# Substitutions in a minibinder against a thioesterase superfamily protein

Target, a thioesterase superfamily protein from Pseudomonadota: MNLIFRLLCVILGAWRGKALGLEEVSRVCFRVWPLDLDLNLHLTNSRYLALMDLGRTDLILRSGVWRAMRAQRLGVVLGGSALRFRRPLAPFARFTLETRLLGWDERWMYVEQVFIGPEGIACKAAMRAGFVKAGKLVPPGPVLAGLRPDAAAYGPPAPSWALDWAALEAQFAG

Starting binder, 64 residues: MSFFEEVLKRYAEVKGEEKAERLAKKLSPEKRIAVAILYDFYRKNDGKDDDDEFADLIEFLFVN

This is the structural model for those sequences.
């Protein structure tokens, strides 16, 4: 199944599915198809990133974030990603992609995405995402305030690993 | 097809003819089918009176 039809399925599923709270986990089920494979006959690394886009789309549509973004005319950007591959996903394997908002700081939202296959976790990823307007980052807390009452005062703290990740990235940014 | 042409007409009413022409040039045949199916579903179920929301969603998903 190609990525466009997977996107269609995700959007239709989100429209018909149960609403999610911001702290709830989005779950989207997929199967590895021949067009997803690399030369070793496993799900290729670039497909993980494309599938993660679909998982975040499900969360955005089902959590009310889309309507908040639309009301303020916001886009979203991915400011960084880190992936750890644990196990390959074989041809035709069924897997679940879980997507969860972990928290935010004054600039970034931190999202965890986990691929769970027949043998357990295949890939775990951390995503740093931001709202943007006119090319500039917009603080997440005020945008999310209507979706969580406590977001209006301040967001949940960024996970401790996000600070370590930012420090590592500073070493490469030069 | 006629569904995709209807989508473009509605998109043009909301976003303007220039953006509609760019959308048509950007979308592969597979994406055109997907957008037409989404529009049909949207009109029948939730957003018949809010073509602005559908156009904004298509822009978010397929243009940017």
């Amino acid at each position: 199944m190609n990525l466009i039809f997977r996107l269609l399925c995700v959007i239709l599923g989100a429209w018909r599915g149960k609403a999610l709270g911001l702290e709830e986990v989005s779950r989207v089920c997929f199967r590895v198809w021949p067009l997803d494979l690399d030369l070793n006959l496993h799900l290729t690394n670039s497909r993980y990133l494309a599938l993660m886009d679909l998982g975040r789309t499900d969360l955005i549509l089902r959590s009310g974030v889309w309507r908040a973004m639309r009301a303020q005319r916001l886009g979203v950007v991915l400011g960084g990603s880190a992936l750890r591959f644990r196990r390959p996903l074989a041809p035709f394997a069924r897997f679940t992609l879980e997507t969860r908002l972990l928290g935010w700081d004054e600039r970034w939202m931190y999202v965890e995405q986990v691929f769970i296959g027949p043998e357990g976790i295949a890939c775990k990823a951390a995503m740093r995402a931001g709202f943007v307007k006119a090319g500039k980052l917009v603080p997440p807390g005020p945008v999310l305030a209507g979706l969580r009452p406590d977001a209006a005062a301040y967001g949940p703290p960024a996970p401790s690993w996000a600070l370590d990740w930012a420090a590592l990235e500073a070493q490469f940014a030069g | 097809m006629s569904f995709f042409e209807e989508v473009l007409k509605r998109y043009a009413e909301v976003k303007g003819e220039e953006k509609a022409e760019r959308l048509a040039k950007k979308l592969s045949p597979e994406k055109r089918i997907a957008v037409a199916i989404l529009y049909d579903f949207y009109r029948k179920n939730d957003g018949k009176d809010d073509d602005d929301e559908f156009a904004d969603l298509i822009e978010f998903l397929f243009v940017n």

Binder helices 3 and 4 meet a mostly helical, hydrophobic site that includes target I4, L7, L8, I11, L12, W15 and W66, along with the charged R16 and R70. All structures and binding outcomes here are computed predictions, not measurements. Each mutant is made from and compared with the reference, the best design so far.

## D46L

Binder D46, in helix 3, has no steady target contact. What does leucine do here?

Result: Predicted binding is much stronger, and this mutant becomes the reference. L46 packs against target W15, although binder D50 loses its salt bridge to target R70. Covering the indole ring with a nonpolar side chain probably outweighs that loss.

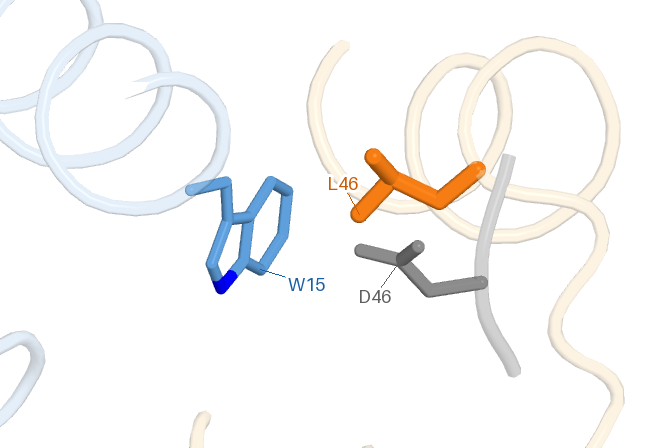
D46L beside target W15, with the old side chain gray, the new orange and the target blue. Throughout, dashed lines are the polar contacts of just the one model drawn; the discussion ignores those that don't recur across predictions.

## F41V

Binder F41, in helix 3, lies against target L12, W15 and R16. How does the smaller valine compare?

Result: It scores about the same and is not kept. V41 retains target L12 and W15 but misses R16, suggesting that the ring is dispensable.

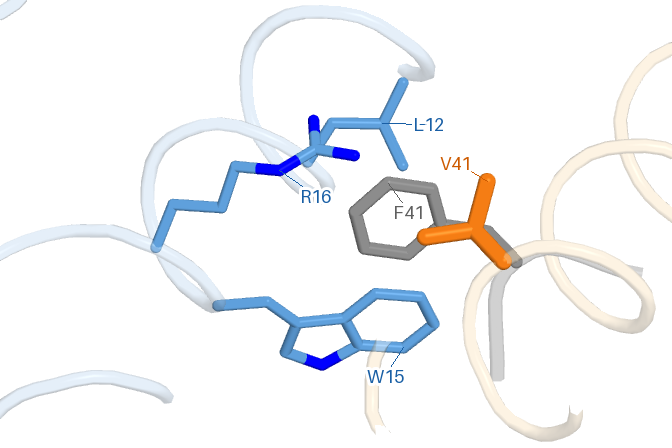
F41V with target L12, W15 and R16.

## E30V/F41Q

In binder helix 3, E30 hydrogen-bonds to target N2, while F41 covers target L12, W15 and R16. What if the first turns nonpolar and the second polar?

Result: Predicted binding is essentially unchanged, and the reference stays. V30 touches target I4, while Q41 touches target L12 and hydrogen-bonds to R16. Gains and losses may cancel.

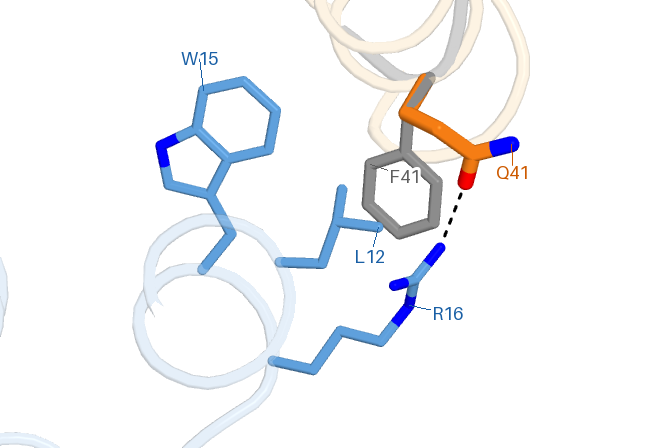
F41Q with target L12, W15 and R16.

## R32Q

Binder R32, in helix 3, makes no lasting target contact. Does its charge matter?

Result: The mutant scores level with the reference and is set aside. Q32 also stays off the target, the likely reason for the tolerance.

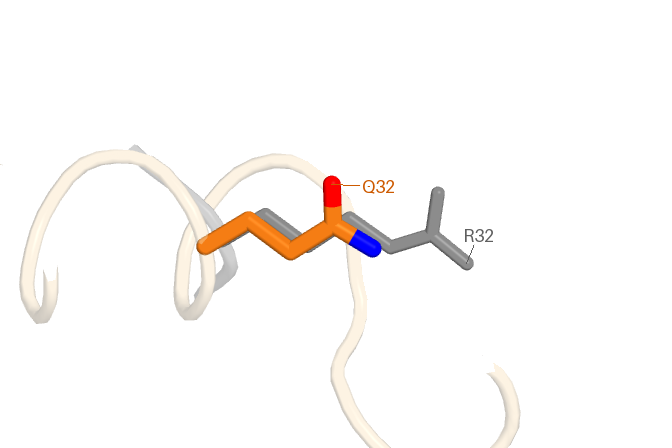
R32Q, with no target residue close enough to draw.

## Y42R/L61W

Binder Y42 (helix 3) rests on target W15, and binder L61 (helix 4) on target I11. How do arginine and tryptophan fare?

Result: The pair scores above the reference and is carried forward. R42 still meets target W15. W61 reaches target L7, T57, I60, L61 and W66, with a hydrogen bond to T57. The large indole plausibly fills a pocket, though this mutant cannot separate the two substitutions.

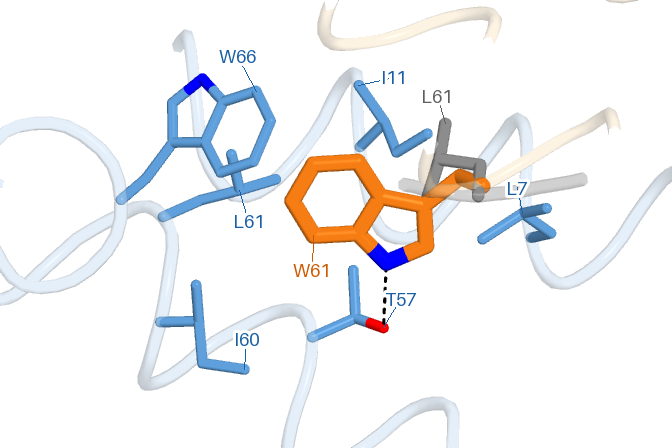
Binder L61W among target L7, I11, T57, I60, L61 and W66.

## K31E/A36I

In binder helix 3, K31 touches target I4, and A36 has no steady partner on the target. What follows from reversing the charge and enlarging the alanine?

Result: Predicted binding holds steady, and neither substitution is kept. E31 still touches target I4, perhaps through its carbon stem, and I36 remains outside the interface.

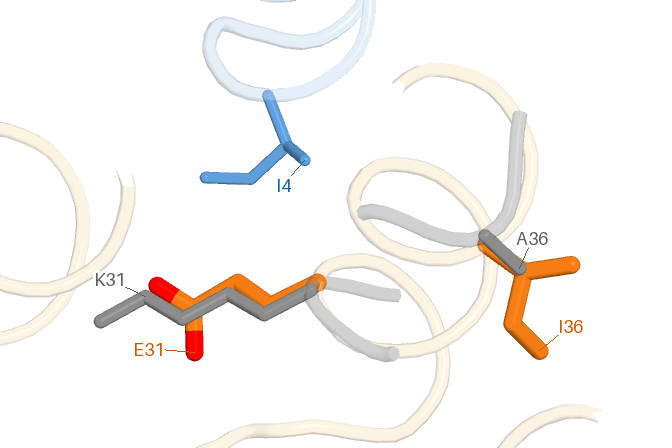
K31E/A36I with target I4.

## A34Y/W61H

Binder A34, in helix 3, touches target L8, while W61 occupies the pocket around target T57. What do tyrosine and histidine do?

Result: Predicted binding is much weaker, so the reference stands. Y34 reaches target I4, F5 and L8, but H61 meets only target I11 and T57, without the hydrogen bond. An underfilled pocket is a likely cause, though tyrosine's bulk may contribute.

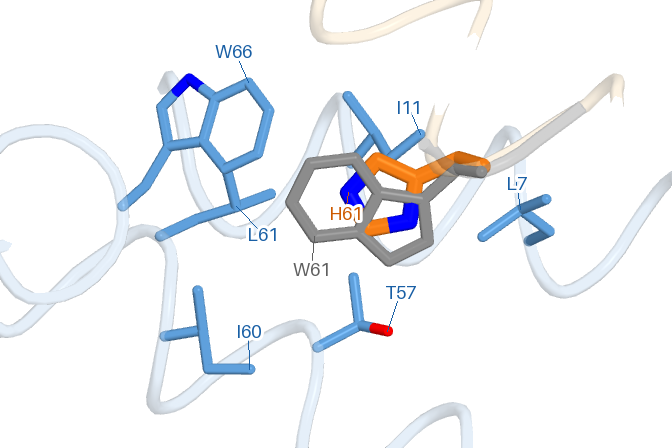
W61H among target L7, I11, T57, I60, L61 and W66.

## L57E

Binder L57, in helix 4, leans on target W15. How does glutamate compare?

Result: It scores far below the reference and is dropped. E57 contacts target W66 instead, and binder W61 loses its contact with target L7 and its hydrogen bond to T57. Burying a charge among hydrophobic groups is probably costly.

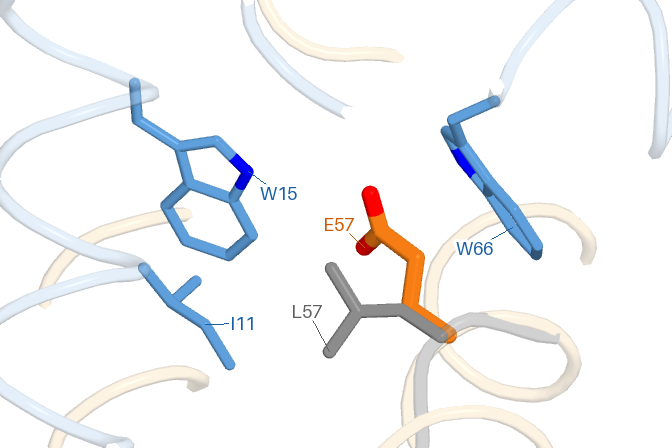
L57E with target I11, W15 and W66.

## A34V/D52E

Binder A34 touches target L8, and binder D52, in helix 4, grazes target R70. What if both grow a little?

Result: The prediction is about the same, leaving the reference in place. V34 adds target I4 and F5, while E52 only brushes target R70 and R73. The extra contacts bring no evident gain.

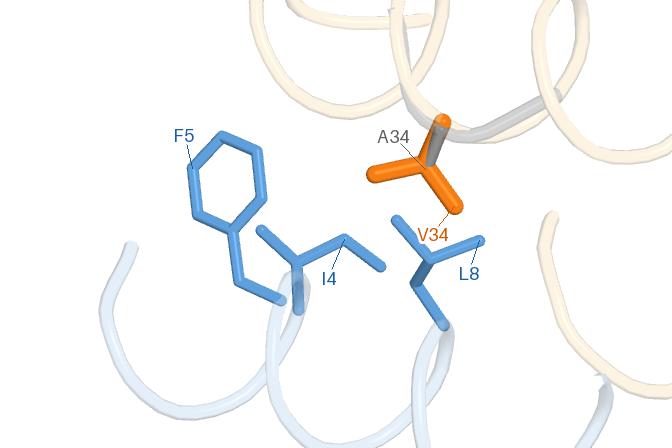
A34V with target I4, F5 and L8.

## N45L

Binder N45, in helix 3, lacks a steady target contact. What happens with leucine?

Result: The mutant is predicted to bind more weakly and is not kept. L45 finds no steady partner either, so the contacts do not explain the decline.

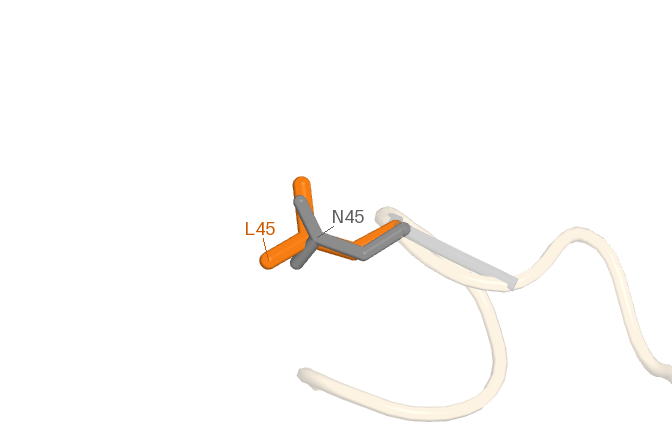
N45L, with no target residue near enough to show.

## F3K/N45L/D52E

Binder F3 (helix 1) and N45 make no steady target contact, and D52 skims target R70. How do these substitutions behave together?

Result: This mutant is predicted to bind more tightly and becomes the reference. L45 now takes over target L12, W15 and R16 from binder F41. K3 stays off the target, and E52 hardly meets target R70. Since N45L alone scores lower, its effect seems to depend on one or both companions, for reasons the contacts do not reveal.

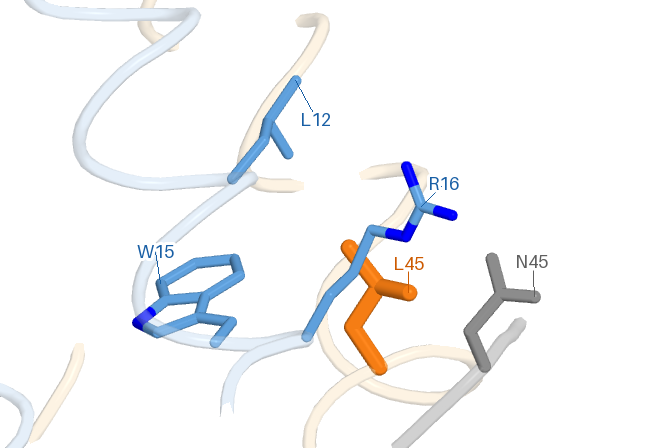
N45L with target L12, W15 and R16.

## L38F/L45V/L46V

Three leucines in binder helix 3 share target W15. L38 also touches target L8, I11 and L12, and L45 touches target L12 and R16. What if all three change shape but stay nonpolar?

Result: Predicted binding is far weaker, and the leucines stay. F38 and V46 keep the same partners, while V45 loses contact. Crowding by phenylalanine, or valine's shorter reach and lower helix propensity, could be responsible.

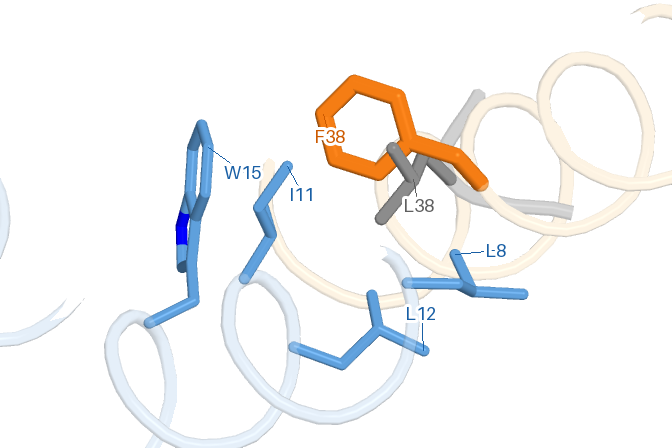
L38F with target L8, I11, L12 and W15.

## K31Q

Binder K31 lies against target I4. How does neutral glutamine fare?

Result: It scores below the reference, so lysine remains. Q31 keeps target I4, but binder L45 loses target L12 and W15. As K31E/A36I is tolerated, an indirect packing shift seems likelier than a need for positive charge.

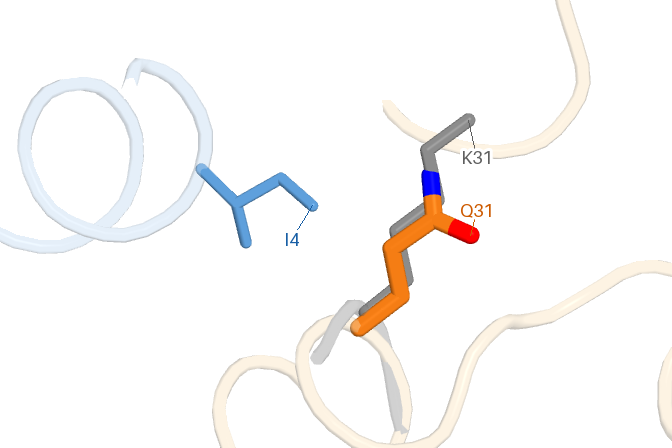
K31Q beside target I4.

## L57D/F60I

In binder helix 4, L57 touches target W15, and F60 contacts target W66, M69 and V76. What do aspartate and isoleucine bring?

Result: The pair scores far below the reference and is discarded. Neither new residue can be placed reliably against the target. An acid at 57 may hurt as in L57E, but losing the ring at 60 could also matter.

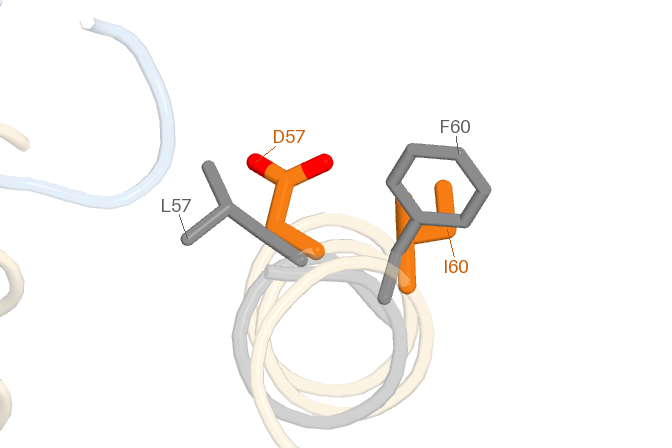
L57D/F60I, with the old binder overlaid on the new pose and no target residue close enough to draw.

## W61L

Binder W61 contacts target L7, T57, I60, L61 and W66. What happens when the starting leucine returns?

Result: Predicted binding is much weaker, and tryptophan stays. Binder L61 reaches only target I11. This substitution isolates the value of W61, which probably comes from filling the pocket and hydrogen-bonding to target T57.

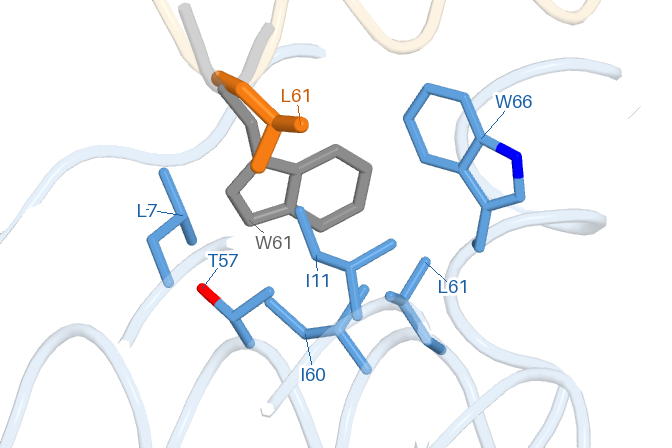
W61L among target L7, I11, T57, I60, L61 and W66.

## L45W

Binder L45 covers target L12, W15 and R16. How does a larger side chain compare?

Result: The mutant is predicted to bind more weakly and is set aside. W45 makes no steady target contact, and binder F41 reclaims the patch. The indole may be too bulky to settle there.

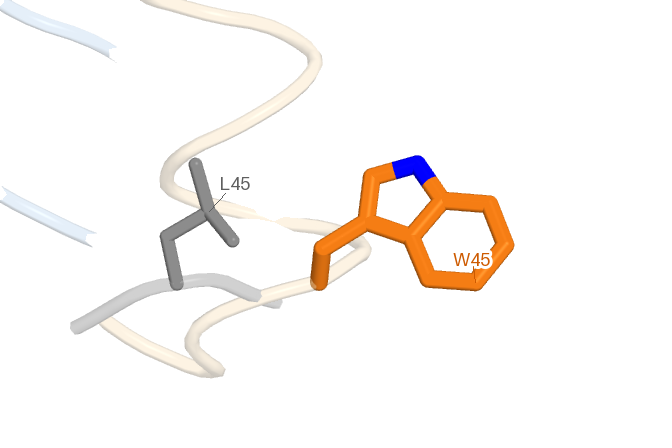
L45W, with the old binder overlaid on the new pose and no target residue near enough to show.

## W61T/F62I

In binder helix 4, W61 fills the pocket around target T57, and F62 touches target L7 and I11. What if both become smaller and branched?

Result: This mutant scores far below the reference, which stands. T61 meets only target L7 and I11, and I62 shifts to target I4. Emptying the pocket probably explains much of the drop, while the share of F62I is unknown.

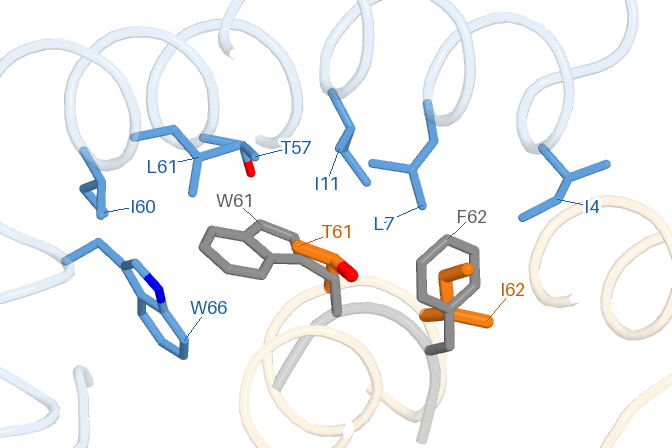
W61T/F62I with target I4, L7, I11, T57, I60, L61 and W66.

## R42W/L45N/L46D

Binder R42, L45 and L46 all touch target W15, with L45 also reaching target L12 and R16. What follows from tryptophan at 42 and the starting residues at 45 and 46?

Result: Predicted binding is weaker, and the reference is retained. W42 keeps target W15, but N45 and D46 make no steady contact. Lost leucine packing is a plausible cause, although no substitution is isolated.

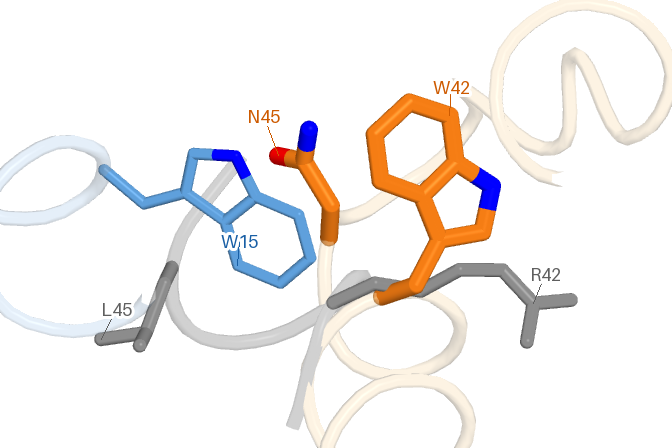
R42W/L45N near target W15, with the old binder overlaid on the new pose.

## The best design and what the target favors

The best design carries F3K/Y42R/N45L/D46L/D52E/L61W. Its interface is modelled with confidence, and it is predicted to bind far more tightly than the start.

Final sequence: MSKFEEVLKRYAEVKGEEKAERLAKKLSPEKRIAVAILYDFRRKLLGKDDDEEFADLIEFWFVN

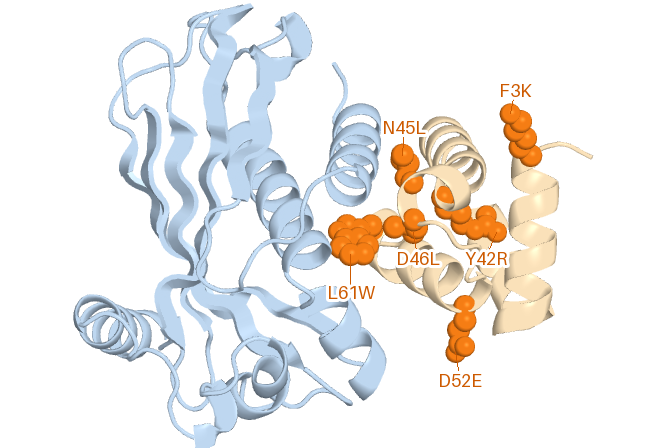
The final complex, with the target pale blue, the binder pale orange and side chains that differ from the start as orange spheres.

The predictions most clearly favor tryptophan at binder position 61, in the pocket around target T57, and leucines at binder 46 and 57, against target W15. Leucine at binder 45 joins that patch only alongside F3K/D52E. Binder L38, F60 and F62 extend the hydrophobic face, and binder D56 forms a salt bridge with target R70, though none is tested alone. Binder positions 32 and 41 appear tolerant in the backgrounds tried.

The predictions disfavor smaller residues at binder 61, acids at 46 or 57, tryptophan at 45 and glutamine at 31. They favor nonpolar side chains that fit the site over added bulk or contacts alone.